# Editing a nanobody against a Bacillota Rho guanine nucleotide exchange factor

Target sequence: MKRNVWLTVHGEQQYEGMSADSSDLRVRGTMEETRDGYLLRYEETDGDGKVTTATRLALAPDCIILTRTGEVTSEMVFAEGKEHTSFYAVPYGTLTVAVKAESVKWKLDEDGGMLALRYAITIGGQRGKCALRIRVRTEE

Starting nanobody, numbered sequentially: EVQLVESGGGLVQPGRSLTLSCAASGFKVGSRLVGWYRQAPGKQRELVAAIIFGNTFYADSVKGRFTISRDNAKNSIYLQMNSLRPEDTALYYCAARLILSYRNYWGQGTQVTVSS

A model of the two together, with the target as the first chain:
């Protein structure tokens, strides 16, 4: 069953030799129950209302797969203690990205819930640490 | 609180150069994917150049003529535009996003006009 939801998305990152940085977003999206868990989707737009990036999170008991498409295209697989290497595609080029999940947790039901992950990242040769937290609430 | 302010646009003759500047406040540019976009009348906004860490990317139409750079100490991004052509006429915008974030921050734009 697909439901309309609000997502409060908080991202943090700190790359070696650089200041910590973060972002917050409140956005509408969808939550769908799957065989193994849940699927979350949301989109970002530019100042003209054009969709620039679509994000998909597939939540399974021991794994979160984060996929982005649009101006940025990437797939990141988060399973605790495991490294996953892939590509981070931007217009006119790609970078190698590797993530190693330190913590992958989520608890959702038909009314929503939360997910949180912490991971190490290497992207384009730069090392860092990141966290993502999302609160999901069904629309009324 | 988050602000990007572009400057350095103007009217120039073909073949000349301009340097665009983008001053950022409310966040640090060093760990973001930062780019210059342009929008000509009647066309969609297009990415011209981008920088992330030590990596730069350019549209084919500007490769070899434009150079993007970043000064982390001044929290600023630059676009050096050489050998300007009439087709480079556009409103130029600076934009920044966290690498794994969904939110871009945009400036107001600076006009570049290339004509005789």
């Amino acid at each position: 069953m697909k439901r309309n939801v609000w997502l409060t998305v908080h991202g943090e990152q700190q790359y070696e030799g650089m200041s910590a940085d973060s972002s917050d977003l409140r956005v509408r999206g969808t939550m769908e129950e799957t065989r193994d868990g849940y699927l979350l989707r949301y989109e970002e737009t530019d100042g003209d209302g054009k969709v620039t990036t679509a994000t998909r999170l597939a939540l399974a008991p021991d794994c979160i797969i984060l996929t982005r498409t649009g101006e940025v295209t990437s797939e990141m697989v988060f399973a605790e203690g495991k490294e996953h290497t892939s590509f981070y595609a931007v217009p006119y080029g790609t970078l190698t990205v590797a993530v190693k999940a330190e913590s992958v947790k989520w608890k959702l039901d038909e009314d929503g819930g939360m997910l949180a992950l912490r991971y190490a990242i290497t992207i384009g040769g730069q090392r860092g640490k990141c966290a993502l937290r999302i609160r999901v609430r069904t629309e009324e | 609180e988050v602000q990007l302010v572009e400057s350095g646009g103007g009217l120039v003759q073909p073949g000349r150069s301009l340097t665009l500047s983008c001053a950022a406040s409310g966040f640090k540019v060093g760990s973001r994917l930062v780019g210059w976009y342009r929008q000509a009348p009647g066309k969609q906004r297009e990415l011209v150049a981008a920088i992330i860490f030590g990596n730069t990317f350019y549209a084919d139409s500007v490769k070899g003529r434009f150079t993007i750079s970043r000064d982390n100490a001044k929290n600023s991004i630059y676009l050096q535009m050489n050998s300007l052509r009439p087709e480079d006429t556009a409103l130029y915008y600076c934009a920044a996003r966290l690498i794994l974030s969904y939110r871009n921050y945009w400036g107001q734009g600076t006009q570049v006009t290339v004509s005789s």

All structures and binding changes here are computational predictions, not measurements.

## Histidine in place of Phe53, isoleucine in place of Leu98

How does this mutant compare with the starting nanobody, the initial template?

Result: Computed binding holds steady, and the template stays. In CDR2, His53 keeps target Tyr15 and Gln126 but loses Met18. In CDR3, Ile98 keeps target Asp21 and Ser23 but loses Gln13 and Ser22. New hydrogen bonds elsewhere may compensate.

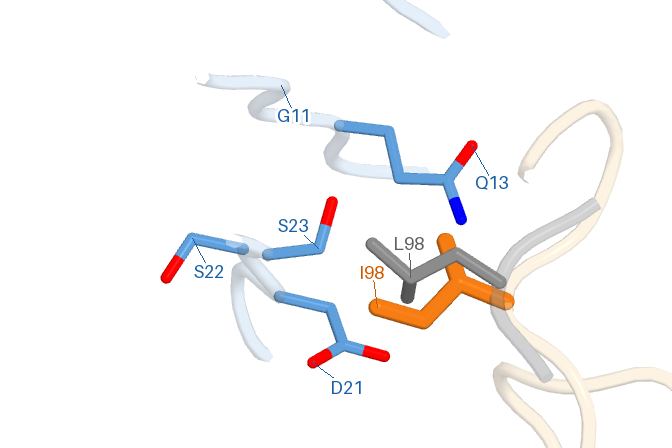
Isoleucine (new, orange) in place of Leu98 (old, gray), with target Gln13, Asp21 and Ser23 (blue). These views use one predicted model apiece and draw its polar contacts as dashes; the discussion ignores those that don't recur across predictions.

## Valine in place of Phe53, glycine in place of Leu100, leucine in place of Tyr102

What do smaller side chains in CDR2 and CDR3 do?

Result: Computed binding drops sharply. Glycine cannot fill Leu100's space among target Met76, Tyr88, Tyr119 and Ile121, and Leu102 lacks tyrosine's hydrogen bonds to the target backbone. Val53 trades target Met18 for Ile123. No single edit can be blamed.

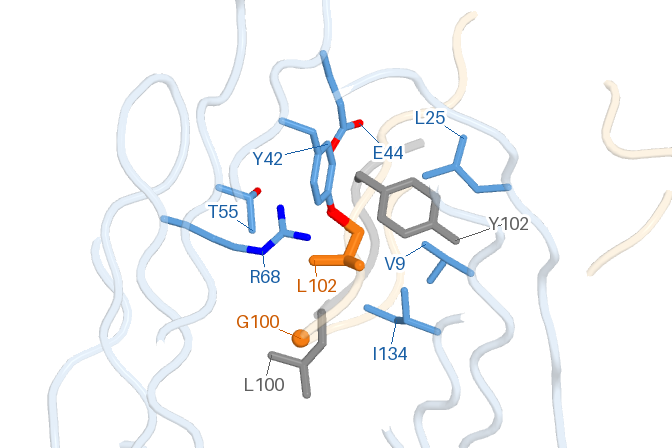
Leucine in place of Tyr102 and glycine in place of Leu100, with target Val9, Tyr42 and Arg68.

## Threonine in place of Phe53

How does a small polar residue fare in CDR2?

Result: This mutant is expected to be a weaker binder. Threonine hydrogen-bonds to the backbone of target Ile123 but gives up Tyr15 and Met18, suggesting that the ring's packing is worth more than the new bond.

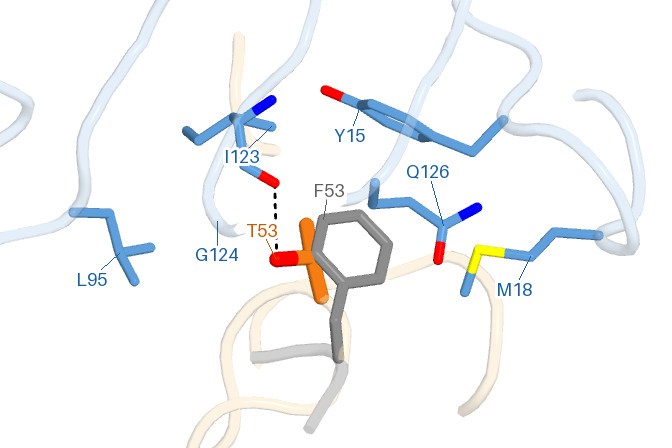
Threonine in place of Phe53, with target Tyr15, Met18 and Ile123.

## Isoleucine in place of Ser31 and Leu33, glutamate in place of Tyr102

What follows from branching in CDR1 and an acid in CDR3?

Result: Computed binding goes down. Glu102 forms a salt bridge with target Arg68 but abandons Val9, Leu25 and Tyr42. Ile33 meets target Tyr88, while Ile31 exchanges target Gln13 and Tyr15 for Asp21. The losses apparently outweigh the gains.

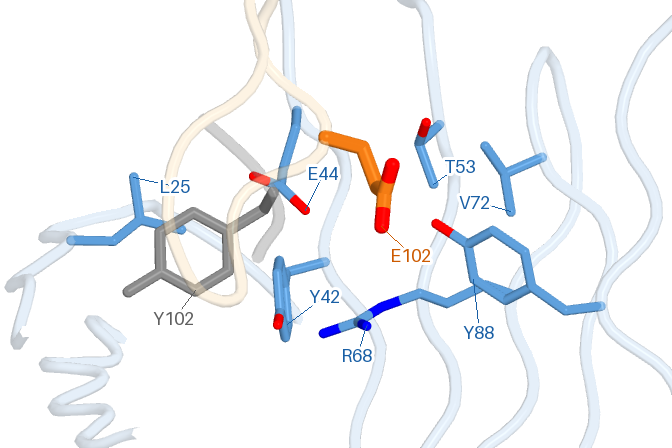
Glutamate in place of Tyr102, with target Glu44 and Arg68.

## Arginine in place of Tyr58

Does a positive charge here in CDR2 matter?

Result: Computed binding is essentially unchanged, so the template stays. Either side chain only grazes target Tyr92, which probably explains the indifference.

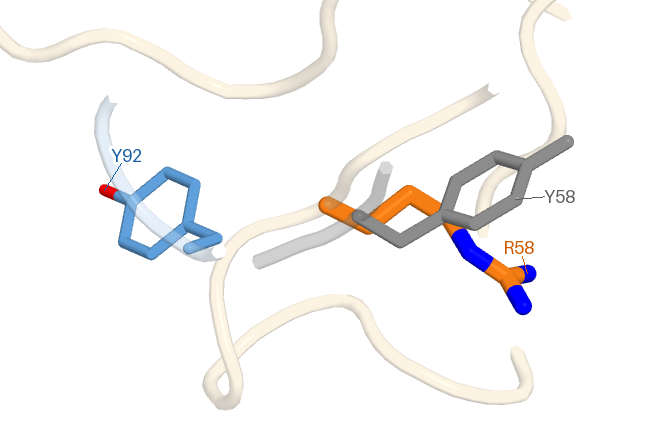
Arginine in place of Tyr58, with target Tyr92.

## Isoleucine in place of Tyr58, leucine in place of Ala59, histidine in place of Arg97

How do these CDR2 and CDR3 edits combine?

Result: A much weaker binder is expected, and the mutant cannot be placed reliably on the target. In the template, Arg97 forms a salt bridge with target Glu44, and Ala59 rests against target Tyr92. Lost charge or crowding could be responsible, but neither is established.

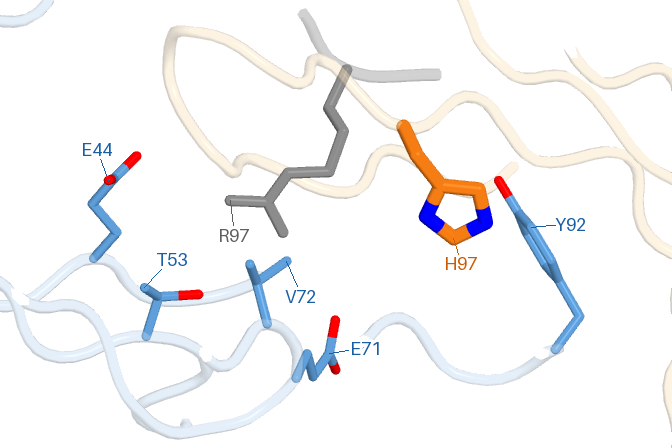
Histidine in place of Arg97, with target Glu44, Thr53 and Val72.

## Tyrosine in place of Leu98, lysine in place of Ser101, phenylalanine in place of Tyr102

What happens when all three edits fall in CDR3?

Result: Computed binding stays level, and the template is retained. Tyr98 adds hydrogen bonds to the target backbone from Gly11 to Gln13. Lys101 reaches target Val9 and Leu25, which position 102 vacates. With other contacts lost elsewhere, the interface seems mainly rearranged.

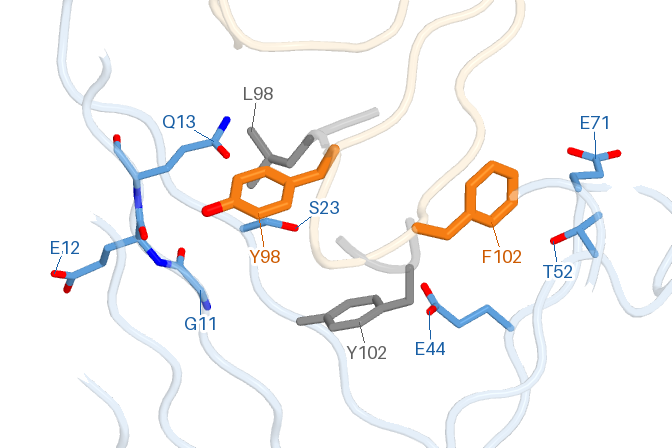
Phenylalanine in place of Tyr102 and tyrosine in place of Leu98, with target Gly11, Gln13 and Glu44.

## Histidine in place of Asn55, threonine in place of Tyr102

What if CDR2 gains a ring and CDR3 sheds one?

Result: Computed binding goes up, and this mutant becomes the template. His55 keeps target Leu95 and adds packing and a backbone hydrogen bond at Gly124. Thr102 leaves target Val9 and Leu25 to sit against Glu44 and Arg68, plausible neighbors for a small polar residue. Either edit could drive the gain.

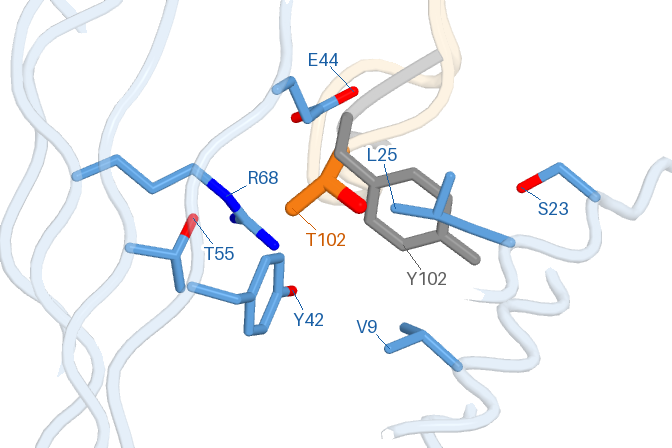
Threonine in place of Tyr102, with target Val9, Leu25, Glu44 and Arg68.

## Threonine in place of Leu100

How does CDR3 respond to another threonine?

Result: Computed binding scarcely moves, and the template keeps leucine. Thr100 retains the backbone hydrogen bond to target Arg68 but loses packing against Met76, Tyr88, Tyr119 and Ile121. The contacts do not explain why this costs so little.

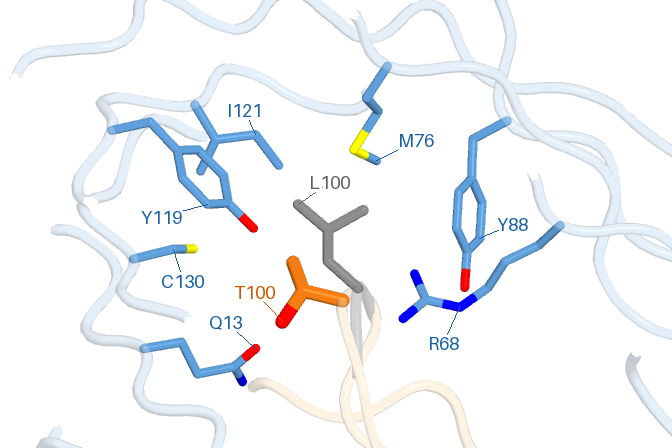
Threonine in place of Leu100, with target Arg68, Met76 and Tyr119.

## Tyrosine in place of Phe57, valine in place of Ala59

What does a little more bulk in CDR2 do?

Result: Computed binding falls steeply, and the nanobody shifts. Tyr57 keeps target Tyr92 but loses Val90, Gly93 and Leu95. Val59 makes no lasting contact, and framework Leu47 loses its backbone hydrogen bond to target Tyr92. This patch may lack room for the hydroxyl, the valine or both.

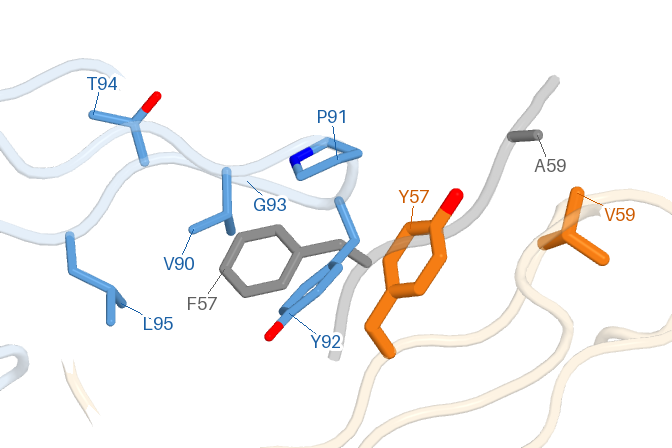
Tyrosine in place of Phe57 and valine in place of Ala59, with target Val90 through Leu95.

## Aspartate in place of Lys28

What does reversing a CDR1 charge do?

Result: The mutant is expected to be a stronger binder and becomes the template. Lysine only brushes target Ser19 and Asp21, and aspartate only brushes Met18 and Ser19. Direct contacts leave the gain unexplained.

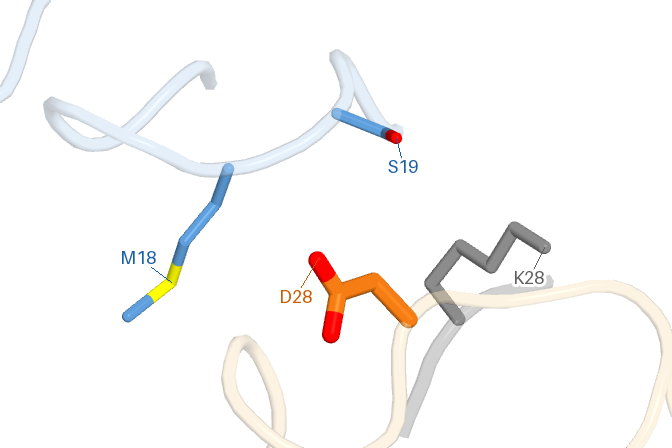
Aspartate in place of Lys28, with target Met18 and Ser19.

## Valine in place of Leu98, arginine in place of Ser101, tyrosine in place of Arg103

How does this reshaped CDR3 compare?

Result: Computed binding is about the same, leaving the template in place. Val98 largely withdraws from target Gln13 and Asp21 through Ser23. Arg101 hydrogen-bonds to target Ser23 but approaches the like-charged Arg68, while Tyr103 makes a backbone hydrogen bond to target Glu44. These effects may cancel.

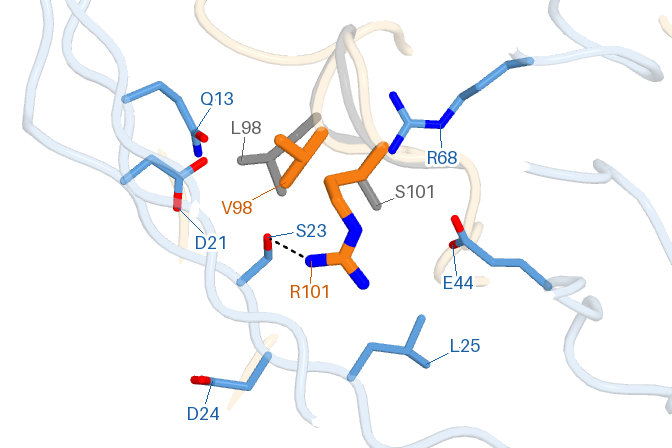
Arginine in place of Ser101 and valine in place of Leu98, with target Gln13, Ser23 and Arg68.

## Phenylalanine in place of Leu33, valine in place of Ile99, glutamine in place of Ser101

What comes of these uncharged edits in CDR1 and CDR3?

Result: Computed binding rises, and all three edits enter the template. Phe33 and Gln101 settle against target Val90 and Gly11 respectively, where their predecessors made only glancing contacts with the target. Val99 keeps target Tyr15 and Tyr88 and adds a backbone hydrogen bond to Gln13. A closer fit is plausible, but no edit is isolated.

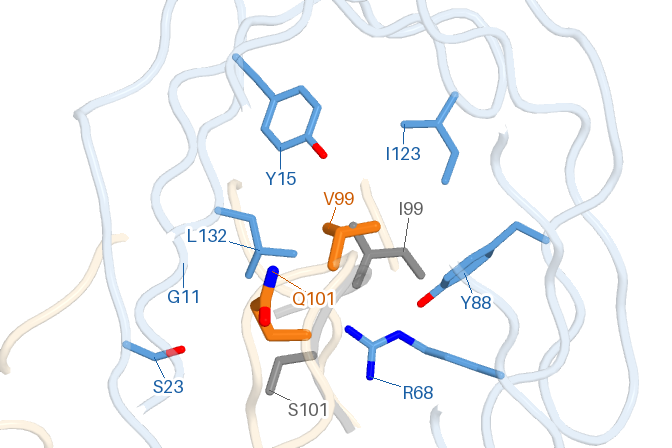
Valine in place of Ile99 and glutamine in place of Ser101, with target Gly11, Tyr15 and Tyr88.

## Aspartate in place of Phe57, isoleucine in place of Arg97

What if CDR2 gains a charge and CDR3 sheds one?

Result: Computed binding plunges, and no dependable arrangement of the complex emerges. The edits remove the ring lying against target Tyr92, Gly93 and Leu95, and the arginine hydrogen-bonded to target Tyr88. Aspartate probably suits that nonpolar patch poorly, though either edit could be responsible.

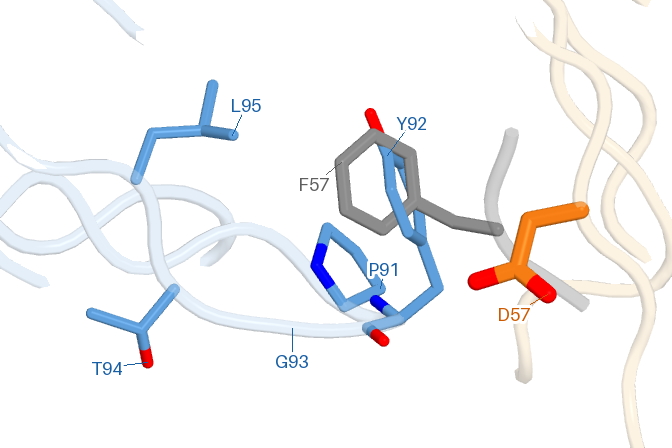
Aspartate in place of Phe57, with target Tyr92, Gly93 and Leu95.

## Asparagine in place of His55, tyrosine in place of Thr102

How do these starting residues fare in the current template?

Result: A weaker binder is expected. Asn55 keeps the hydrogen bond to target Gly124 but not the packing there. Tyr102 hydrogen-bonds to target Glu71 instead of Glu44 and loses Arg68. This supports the histidine and threonine pair without separating their contributions.

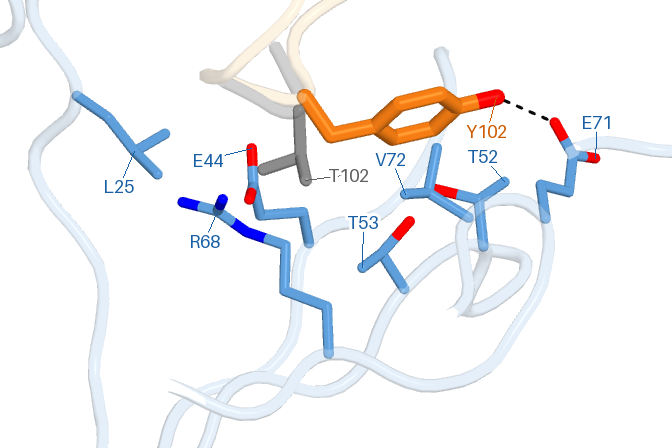
Tyrosine in place of Thr102, with target Glu44, Arg68 and Glu71.

## Methionine in place of Asp28, tryptophan in place of Leu100, arginine in place of Thr102

What do larger residues in CDR1 and CDR3 bring?

Result: Computed binding goes far down, and the nanobody moves. Trp100 lies against target Gln13 and Arg68, outside leucine's hydrophobic pocket, perhaps because it is too large. Arg102 loses threonine's hydrogen bond to target Glu44, Met28 finds no steady partner, and binder Arg32 loses its salt bridge to target Asp21.

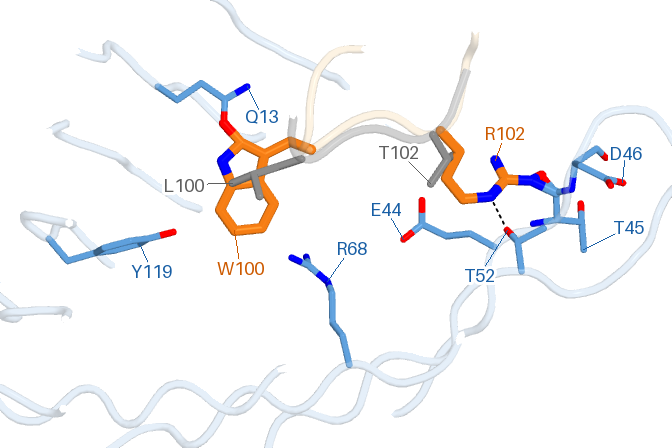
Tryptophan in place of Leu100 and arginine in place of Thr102, with target Gln13, Glu44 and Arg68 and the template overlaid on the new pose.

## What this target wants

The best design carries Asp28, Phe33, His55, Val99, Gln101 and Thr102, and is expected to be a much stronger binder than the starting nanobody.

Final sequence: EVQLVESGGGLVQPGRSLTLSCAASGFDVGSRFVGWYRQAPGKQRELVAAIIFGHTFYADSVKGRFTISRDNAKNSIYLQMNSLRPEDTALYYCAARLVLQTRNYWGQGTQVTVSS

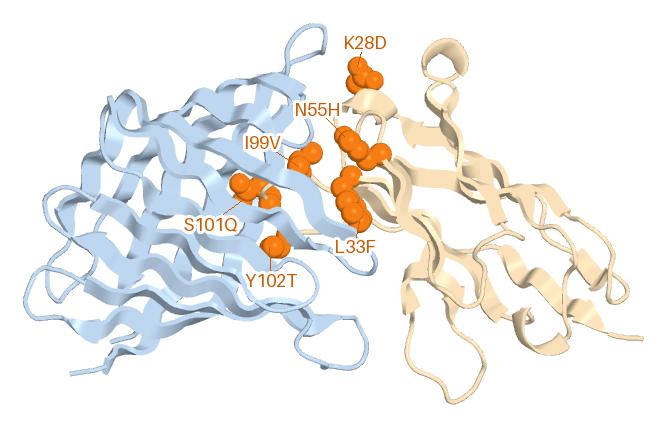
The final complex, with the target pale blue, the binder pale orange and changed side chains as orange spheres.

The predictions favor close nonpolar packing along target Val90 to Leu95, supplied by binder Phe33, Leu47, Ile52, Phe57 and a small Ala59. They also favor a ring at binder position 53 against target Tyr15, His55 together with a small polar Thr102, and aspartate over lysine at 28.

In CDR3, the favored design has aliphatic residues at 98 to 100, with backbone hydrogen bonds to target Gln13, Tyr88 and Arg68. It also keeps Arg97 and, in CDR1, Arg32. Binder positions 58, 98 and 101 appear tolerant, and 100 accepts threonine.

The predictions disfavor threonine at binder position 53. Other cautions rest on combined edits: added polarity at 57, bulk at 59, replacing Arg97, and glycine or tryptophan at 100.